A nanobody against pyrroline-5-carboxylate reductase

A patch of nonpolar side chains bordered by charges poses two problems for a binder: it must cover the oily surface closely, and it must accommodate the charged groups that it takes partly out of water. The target here, a sequence from the pyrroline-5-carboxylate reductase of Gammaproteobacteria, presents such a site, with aliphatic and aromatic residues on helices and strands, and arginines nearby.

The target sequence is: MQHRKITFIGAGNMARAIIAGLVSGGYPANLISVCAPSPNNRDALAADYGIISSADNAACAQEADVVVLAVKPQLMADVCQALQGQVSFDGKLVLSIAAGVQVERFYQLLGQSLNIVRIMPNTRRWSEKA

The starting nanobody is: DVQLVESGGGLVQAGGSLGLSCAASGTIFNPDEQGWYRQAPGKQREMVATSESDGSTNYADSAKGRFTISRDNAKNTVYLQMNSLKPEDTAVYYCNYKLIFTPTFQVDYWGQGTQVTVSS

Here is the predicted structure of the unmutated complex.
């Protein structure tokens, strides 16, 4: 069985919902990291679900096989631009839950082509959608 | 961006054979499941064959004994050998790659489809 390291960039309600679903579905909590600059929400998620909390977005994203961009749309540009040049996304899957941000925008913000999938909350199946 | 591209479709007479292939373009790490689905006009898309990363396979009843799925992980390619074709096999055949995180959390990739037409 192939287990993938998953890093969440952002520790808000949407990240919590996906993390809760993964852990309750049997995904190993020690393969999940949540990253945010402020410790309150990320440490709460670590306490609630047994996942890893980190302040360092770039380090966590670099170590991951799957990166979930779970920040609010208005923060997305700043967060992605801070990762640009520090993280290679070659061989990684990027998942986005940001409504209203198109795939092409992420290519610009991260400075590279991506294997990116937009995911919708409460979807039983997650699939690539233009 | 990852795309799946099917090839090998076409027109064949009943009793004939076709081999389909599907290759991924772009960077996609080893899928947990690869499969073939089909959709005839006016019908819902249905599973034909699947291959899991552990080597196990599953076939629709209509395909058993006639169709064989195989995979080449080094080329990130999945194949469907179709023998003893019947007119009711006429459909658009789609390849599917899945990344499976939990039983209810999966990421699917689909190809554009290739037409198979079996004449009597």
């Amino acid at each position: 069985m192939q287990h993938r390291k998953i890093t969440f960039i952002g520790a808000g309600n949407m990240a919590r919902a996906i993390i809760a679903g993964l852990v309750s579905g049997g995904y190993p909590a020690n393969l999940i990291s949540v990253c945010a600059p402020s410790p309150n929400n990320r440490d709460a998620l670590a306490a609630d679900y047994g996942i890893i909390s980190s302040a360092d977005n770039a380090a966590c994203a670099q170590e991951a096989d799957v990166v979930v961009l779970a920040v609010k749309p208005q923060l997305m540009a700043d967060v992605c631009q801070a990762l640009q040049g520090q993280v290679s996304f070659d061989g990684k899957l990027v998942l986005s839950i940001a409504a209203g941000v198109q795939v092409e925008r992420f290519y610009q913000l991260l400075g590279q082509s991506l294997n990116i999938v937009r995911i919708m909350p409460n979807t039983r199946r997650w699939s690539e959608k233009a | 961006d990852v795309q799946l591209v099917e090839s090998g479709g076409g027109l064949v007479q009943a009793g004939g054979s076709l081999g389909l292939s599907c290759a991924a373009s772009g960077t996609i790490f080893n899928p947990d499941e690869q499969g073939w689905y089909r959709q005839a006009p006016g019908k819902q898309r249905e599973m034909v064959a699947t291959s899991e990363s552990d080597g196990s396979t599953n076939y629709a009843d209509s395909a058993k004994g006639r169709f064989t799925i195989s995979r080449d992980n080094a080329k990130n390619t999945v194949y469907l050998q179709m023998n003893s074709l019947k007119p009711e096999d006429t459909a658009v055949y789609y390849c599917n790659y899945k990344l499976i995180f939990t039983p209810t959390f999966q990421v699917d990739y689909w190809g554009q489809g290739t037409q198979v037409t079996v004449s009597s």

All structures and outcomes are computed, each effect being judged from a predicted interface with no laboratory measurement. Residues are numbered sequentially along each chain, without an antibody numbering scheme. The binder meets the target mainly through CDR3, with further contacts from CDR1 and its N terminus. Each trial is compared with the parent sequence, meaning the best design so far.

The first trial mutates D to K at position 108, in CDR3. The variant shows improved predicted binding. The aspartate forms a salt bridge with target R125 and rests against S127, whereas the lysine only grazes E128. Two like-charge pairings also disappear, binder D1 with target E128 and binder K98 with target R125, and this relief may outweigh the lost bridge. K108 enters the parent sequence.

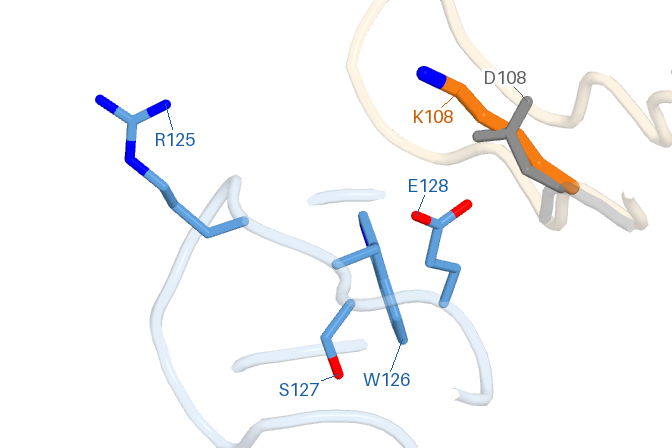
D to K at position 108 beside target R125, W126, S127 and E128, with the old side chain gray, the new one orange and target residues blue. Each close-up shows one of several predicted models, with close polar atoms joined by dashes; some don't hold up in repeat predictions, and the text doesn't count them.

The next trial mutates F to M at position 105, also in CDR3. The model suggests that affinity stays about where it was. The phenylalanine lies against target I18, L22, L95 and W126. Methionine trades L95 for G21 and keeps the rest, while binder F101 gains contact with W126. A long, flexible nonpolar chain can apparently stand in for the ring, but the parent sequence keeps F105.

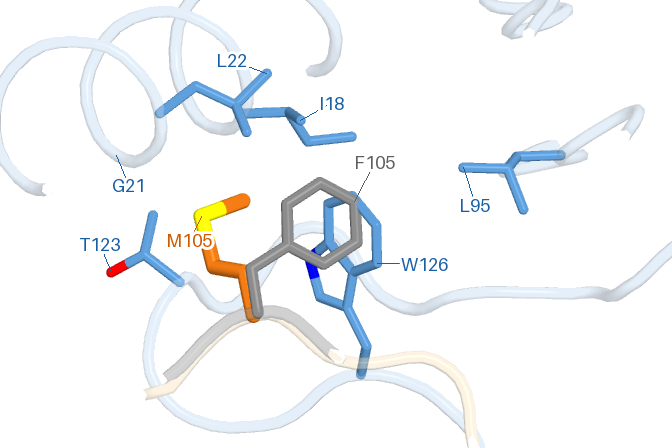
F to M at position 105, with target I18, G21, L22, L95 and W126.

With F to S at position 101, in CDR3, the binder is predicted to engage the target far less strongly than the parent sequence does. The phenylalanine sits among target I6, Y27, V66 and R4, and with serine the model finds no reliable bound arrangement. A small polar group presumably leaves this largely nonpolar surface uncovered.

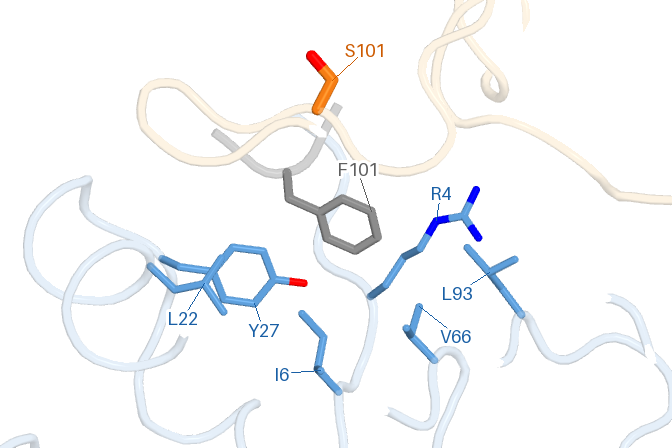
F to S at position 101, with target R4, I6, Y27 and V66.

The variant with F to L at position 105 shows reduced predicted binding. Leucine keeps target L22 and W126 and picks up G21 and R124, but loses I18 and L95. Since methionine also gives up L95 at no evident cost, the likelier shortfall is the branched chain's failure to reach I18.

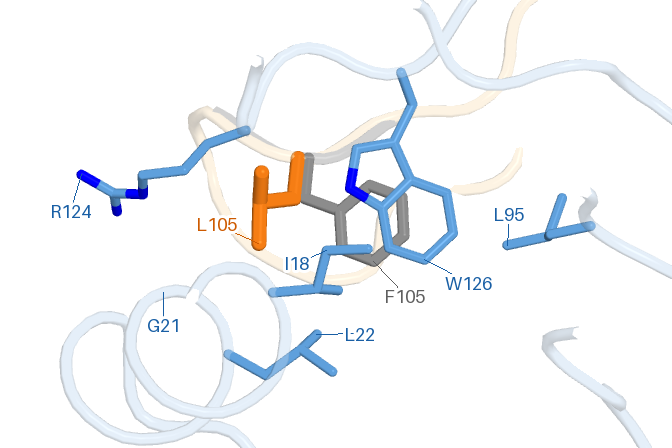
F to L at position 105, with target I18, G21, L22, L95, R124 and W126.

For L to D at position 99, in CDR3, the model suggests far lower affinity. The leucine lies against target R4, and the aspartate variant cannot be placed on the target with confidence. An acid might seem a natural partner for arginine, but arginine also offers a hydrocarbon stem, and nonpolar packing may be what this position supplies.

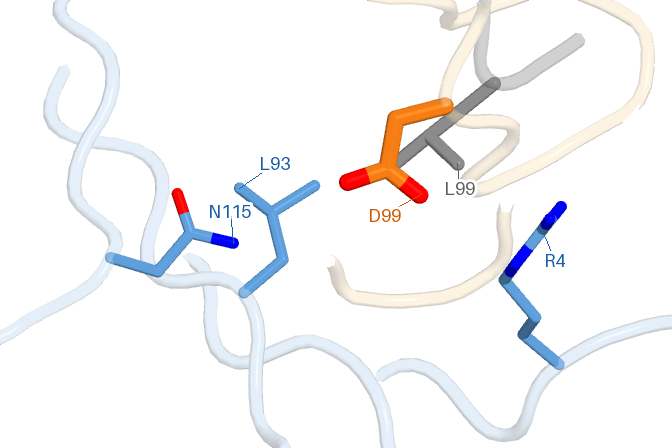
L to D at position 99, laid onto the parent's pose, with target R4, L93 and N115.

With F to Y at position 101, the binder is expected to engage the target much less strongly than the parent sequence does. No dependable pose remains to replace the ring's contacts with target R4, I6, Y27 and V66. Tyrosine adds only a hydroxyl, so the pocket probably lacks either room for it or a hydrogen-bonding partner.

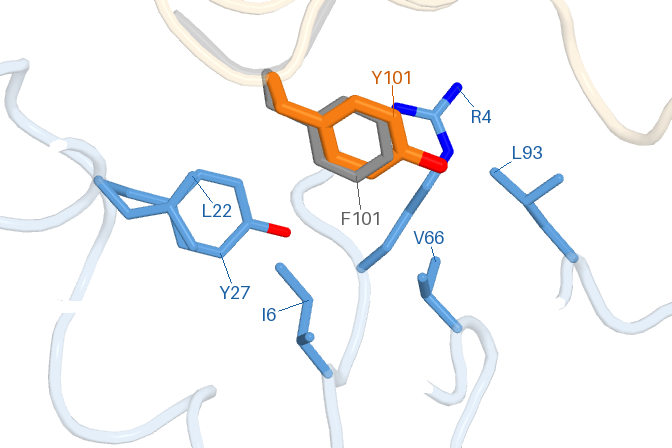
F to Y at position 101, laid onto the parent's pose, with target R4, I6, Y27 and V66.

The variant with F to E at position 101 shows greatly reduced predicted binding. Again the model settles on no convincing complex. Although target R4 is close, a carboxylate in the ring's place would have to shed water beside I6 and V66, a cost that the arginine probably cannot repay.

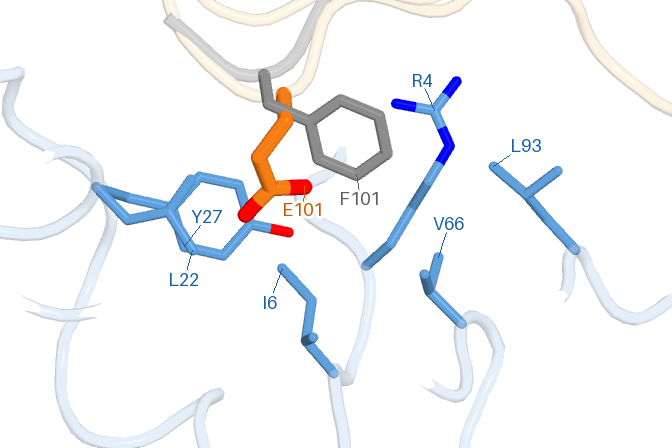
E in place of F at position 101, laid onto the parent's pose, with target R4, I6, Y27 and V66.

The model suggests that F to M at position 101 lowers affinity. Methionine holds on to target Y27 and V66 but loses R4 and I6, while binder T102 gains contact with Y27. The loss is milder than with the polar replacements, which suggests that nonpolar character preserves the pose and that the flat ring fills the pocket better.

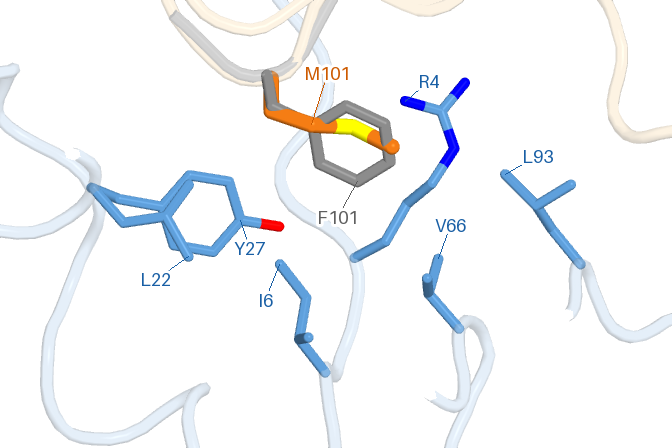
F to M at position 101, with target R4, I6, Y27 and V66.

With F to L at position 29, in CDR1, the binder is predicted to engage the target more strongly than the parent sequence does. In that parent the ring lies against the charged target residues R4 and D65, whereas leucine finds a nonpolar partner in L93. The backbone of binder N30 and binder D32 also gain hydrogen bonds to target Q2, so the smaller residue may let the loop seat better. L29 joins K108 in the parent sequence.

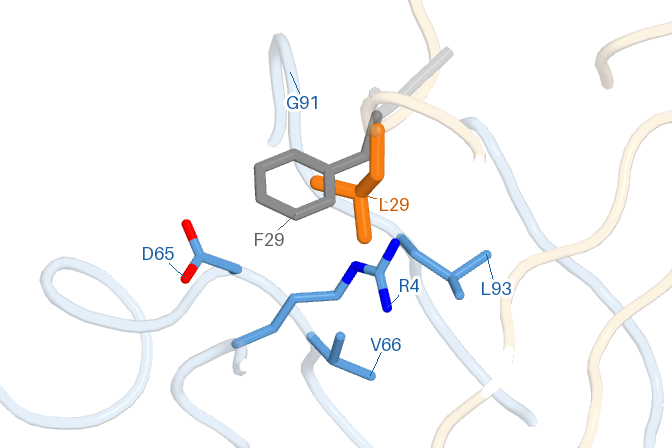
F to L at position 29, with target R4, D65 and L93.

On this new background, the variant with F to M at position 101 shows reduced predicted binding. Methionine now touches target L22 and Y27, giving up R4, I6 and V66. Binder L29 gains target D65, and binder D32 loses its hydrogen bond to Q2. On both backgrounds methionine misses R4 and I6, which points to the ring's reach as its advantage.

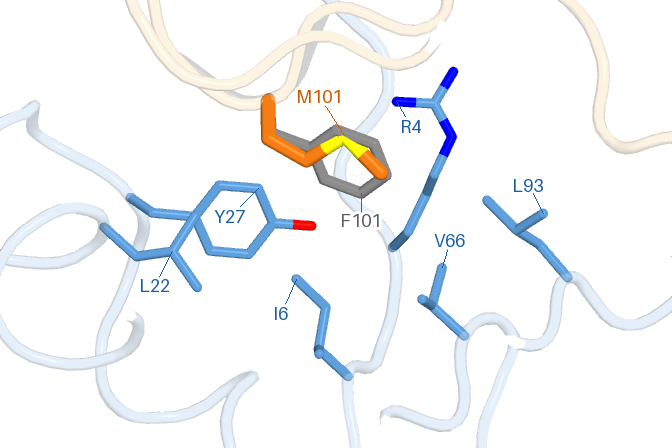
F to M at position 101 on the L29 background, with target R4, I6, L22, Y27 and V66.

For F to V at position 105, the model suggests lower affinity. Of the ring's four target partners only L22 remains, and the backbone of binder N30 loses its hydrogen bond to Q2. Valine is nonpolar but seems too short to span the surface from I18 to W126.

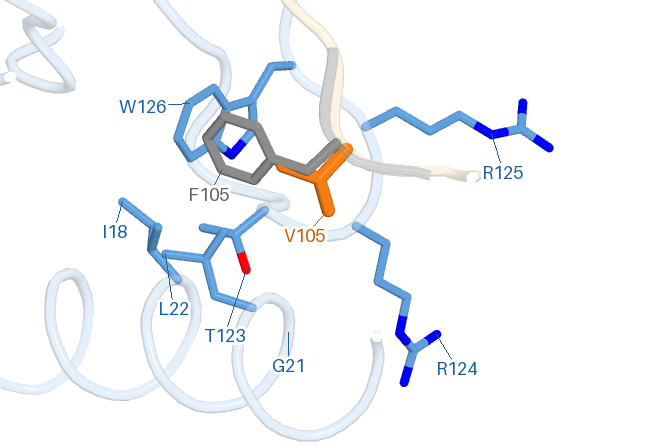
F to V at position 105, with target I18, L22 and W126.

With N to G at position 30, in CDR1, the binder is expected to engage the target about as strongly as the parent sequence does. The hydrogen bonds from this position to target Q2 and R4 use the backbone, so glycine retains them. The bond between binder D32 and Q2 is lost without apparent penalty. N30 stays.

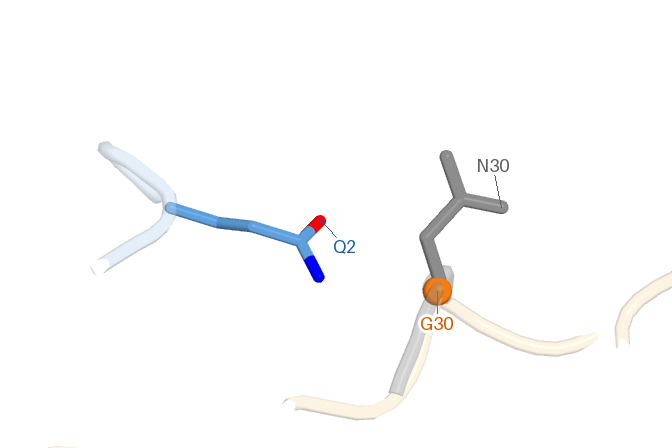
N to G at position 30, with target Q2.

The variant with D to W at position 32, in CDR1, shows sharply reduced predicted binding. The aspartate makes a salt bridge with target R4 and a hydrogen bond to Q2, while tryptophan merely lies against M1 and Q2. Binder L99 and F101 both lose R4, and N30 loses its bond to Q2. New contacts from binder T104 to W126 and from K108 to E128 do not compensate. The aspartate may hold R4 where CDR3 can pack against it, though the bulk of tryptophan could also be responsible.

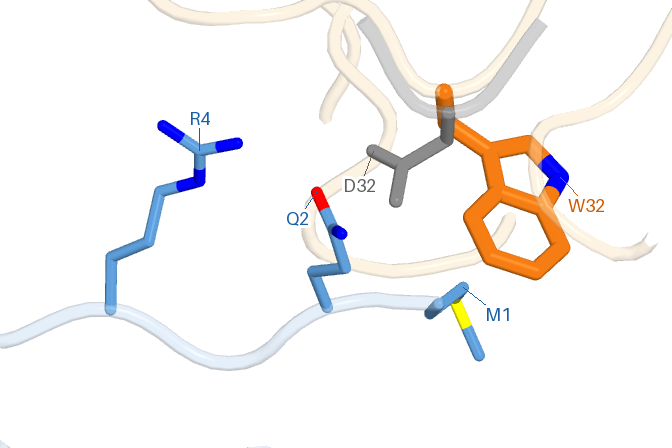
D to W at position 32, with target M1, Q2 and R4.

The model suggests that N to D at position 30 leaves affinity essentially unchanged. The backbone bonds to target Q2 and R4 persist, and binder K108 gains contact with E128. As with glycine, the side chain seems to matter little, and the parent sequence is retained.

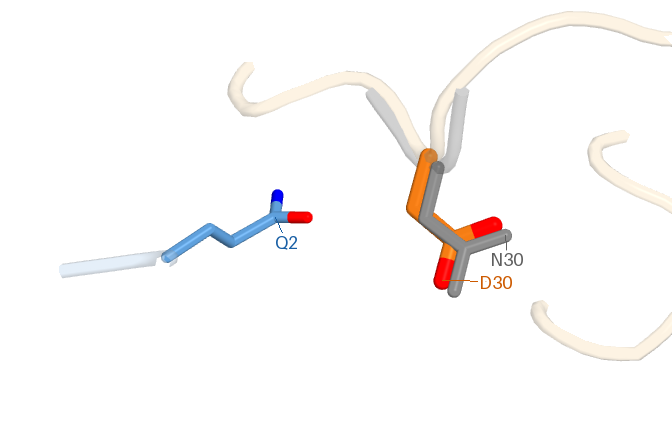
N to D at position 30, with target Q2.

With L to V at position 29, the binder is predicted to engage the target less strongly than the parent sequence does. Valine still touches target L93 and adds K92, while binder D32 loses its hydrogen bond to Q2. That bond is also absent from the neutral G30 variant, so the contacts do not readily explain the decline.

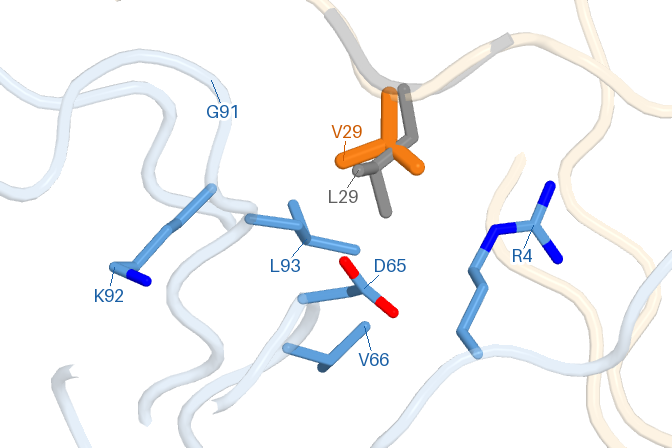
L to V at position 29, with target K92 and L93.

The variant with P to T at position 103, in CDR3, shows about the same predicted binding. Proline only brushes target G25, and threonine makes no consistent contact, although binder F105 gains R125. The position appears peripheral, and the mutation is not adopted.

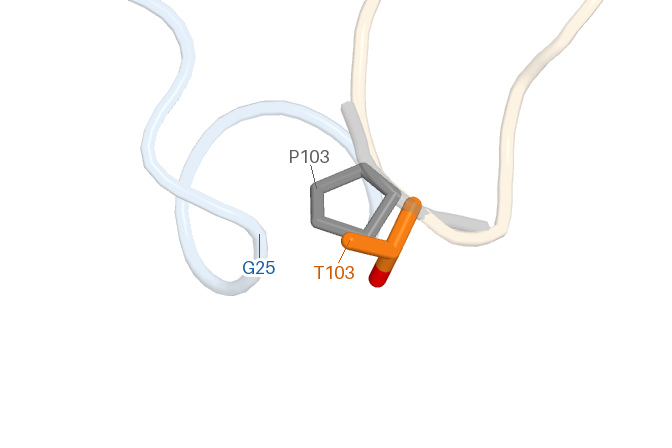
P to T at position 103, with target G25.

The best design overall carries D to K at position 108 and F to L at position 29. Its predicted binding is far better than that of the starting nanobody, and the model is moderately confident of its interface.

Its sequence is: DVQLVESGGGLVQAGGSLGLSCAASGTILNPDEQGWYRQAPGKQREMVATSESDGSTNYADSAKGRFTISRDNAKNTVYLQMNSLKPEDTAVYYCNYKLIFTPTFQVKYWGQGTQVTVSS

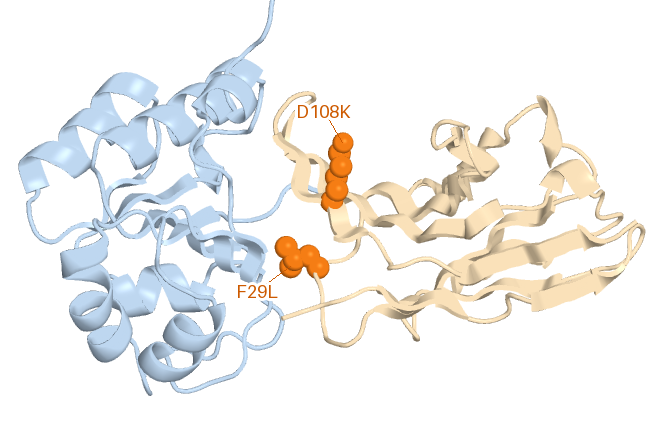
The whole final complex, with the target pale blue, the binder pale orange and the side chains that differ from the start as orange spheres.

For this target, the predictions favor two nonpolar anchors in CDR3. Position 101 calls for phenylalanine against target R4, I6, Y27 and V66; methionine falls short, and hydroxyl-bearing or acidic residues are best avoided. Position 105 calls for a side chain that reaches I18, L22 and W126, which phenylalanine and methionine do and leucine and valine do not.

Around target R4, the predictions favor leucine over aspartate at binder position 99, and aspartate over tryptophan at 32. Leucine suits position 29, beside target L93, better than phenylalanine or valine, and lysine is preferred to aspartate at 108 despite the lost salt bridge. Positions 30 and 103 tolerate the replacements tried. Binder D1, V2, T102, V107 and Y109 also contact the target, but their preferences remain untested.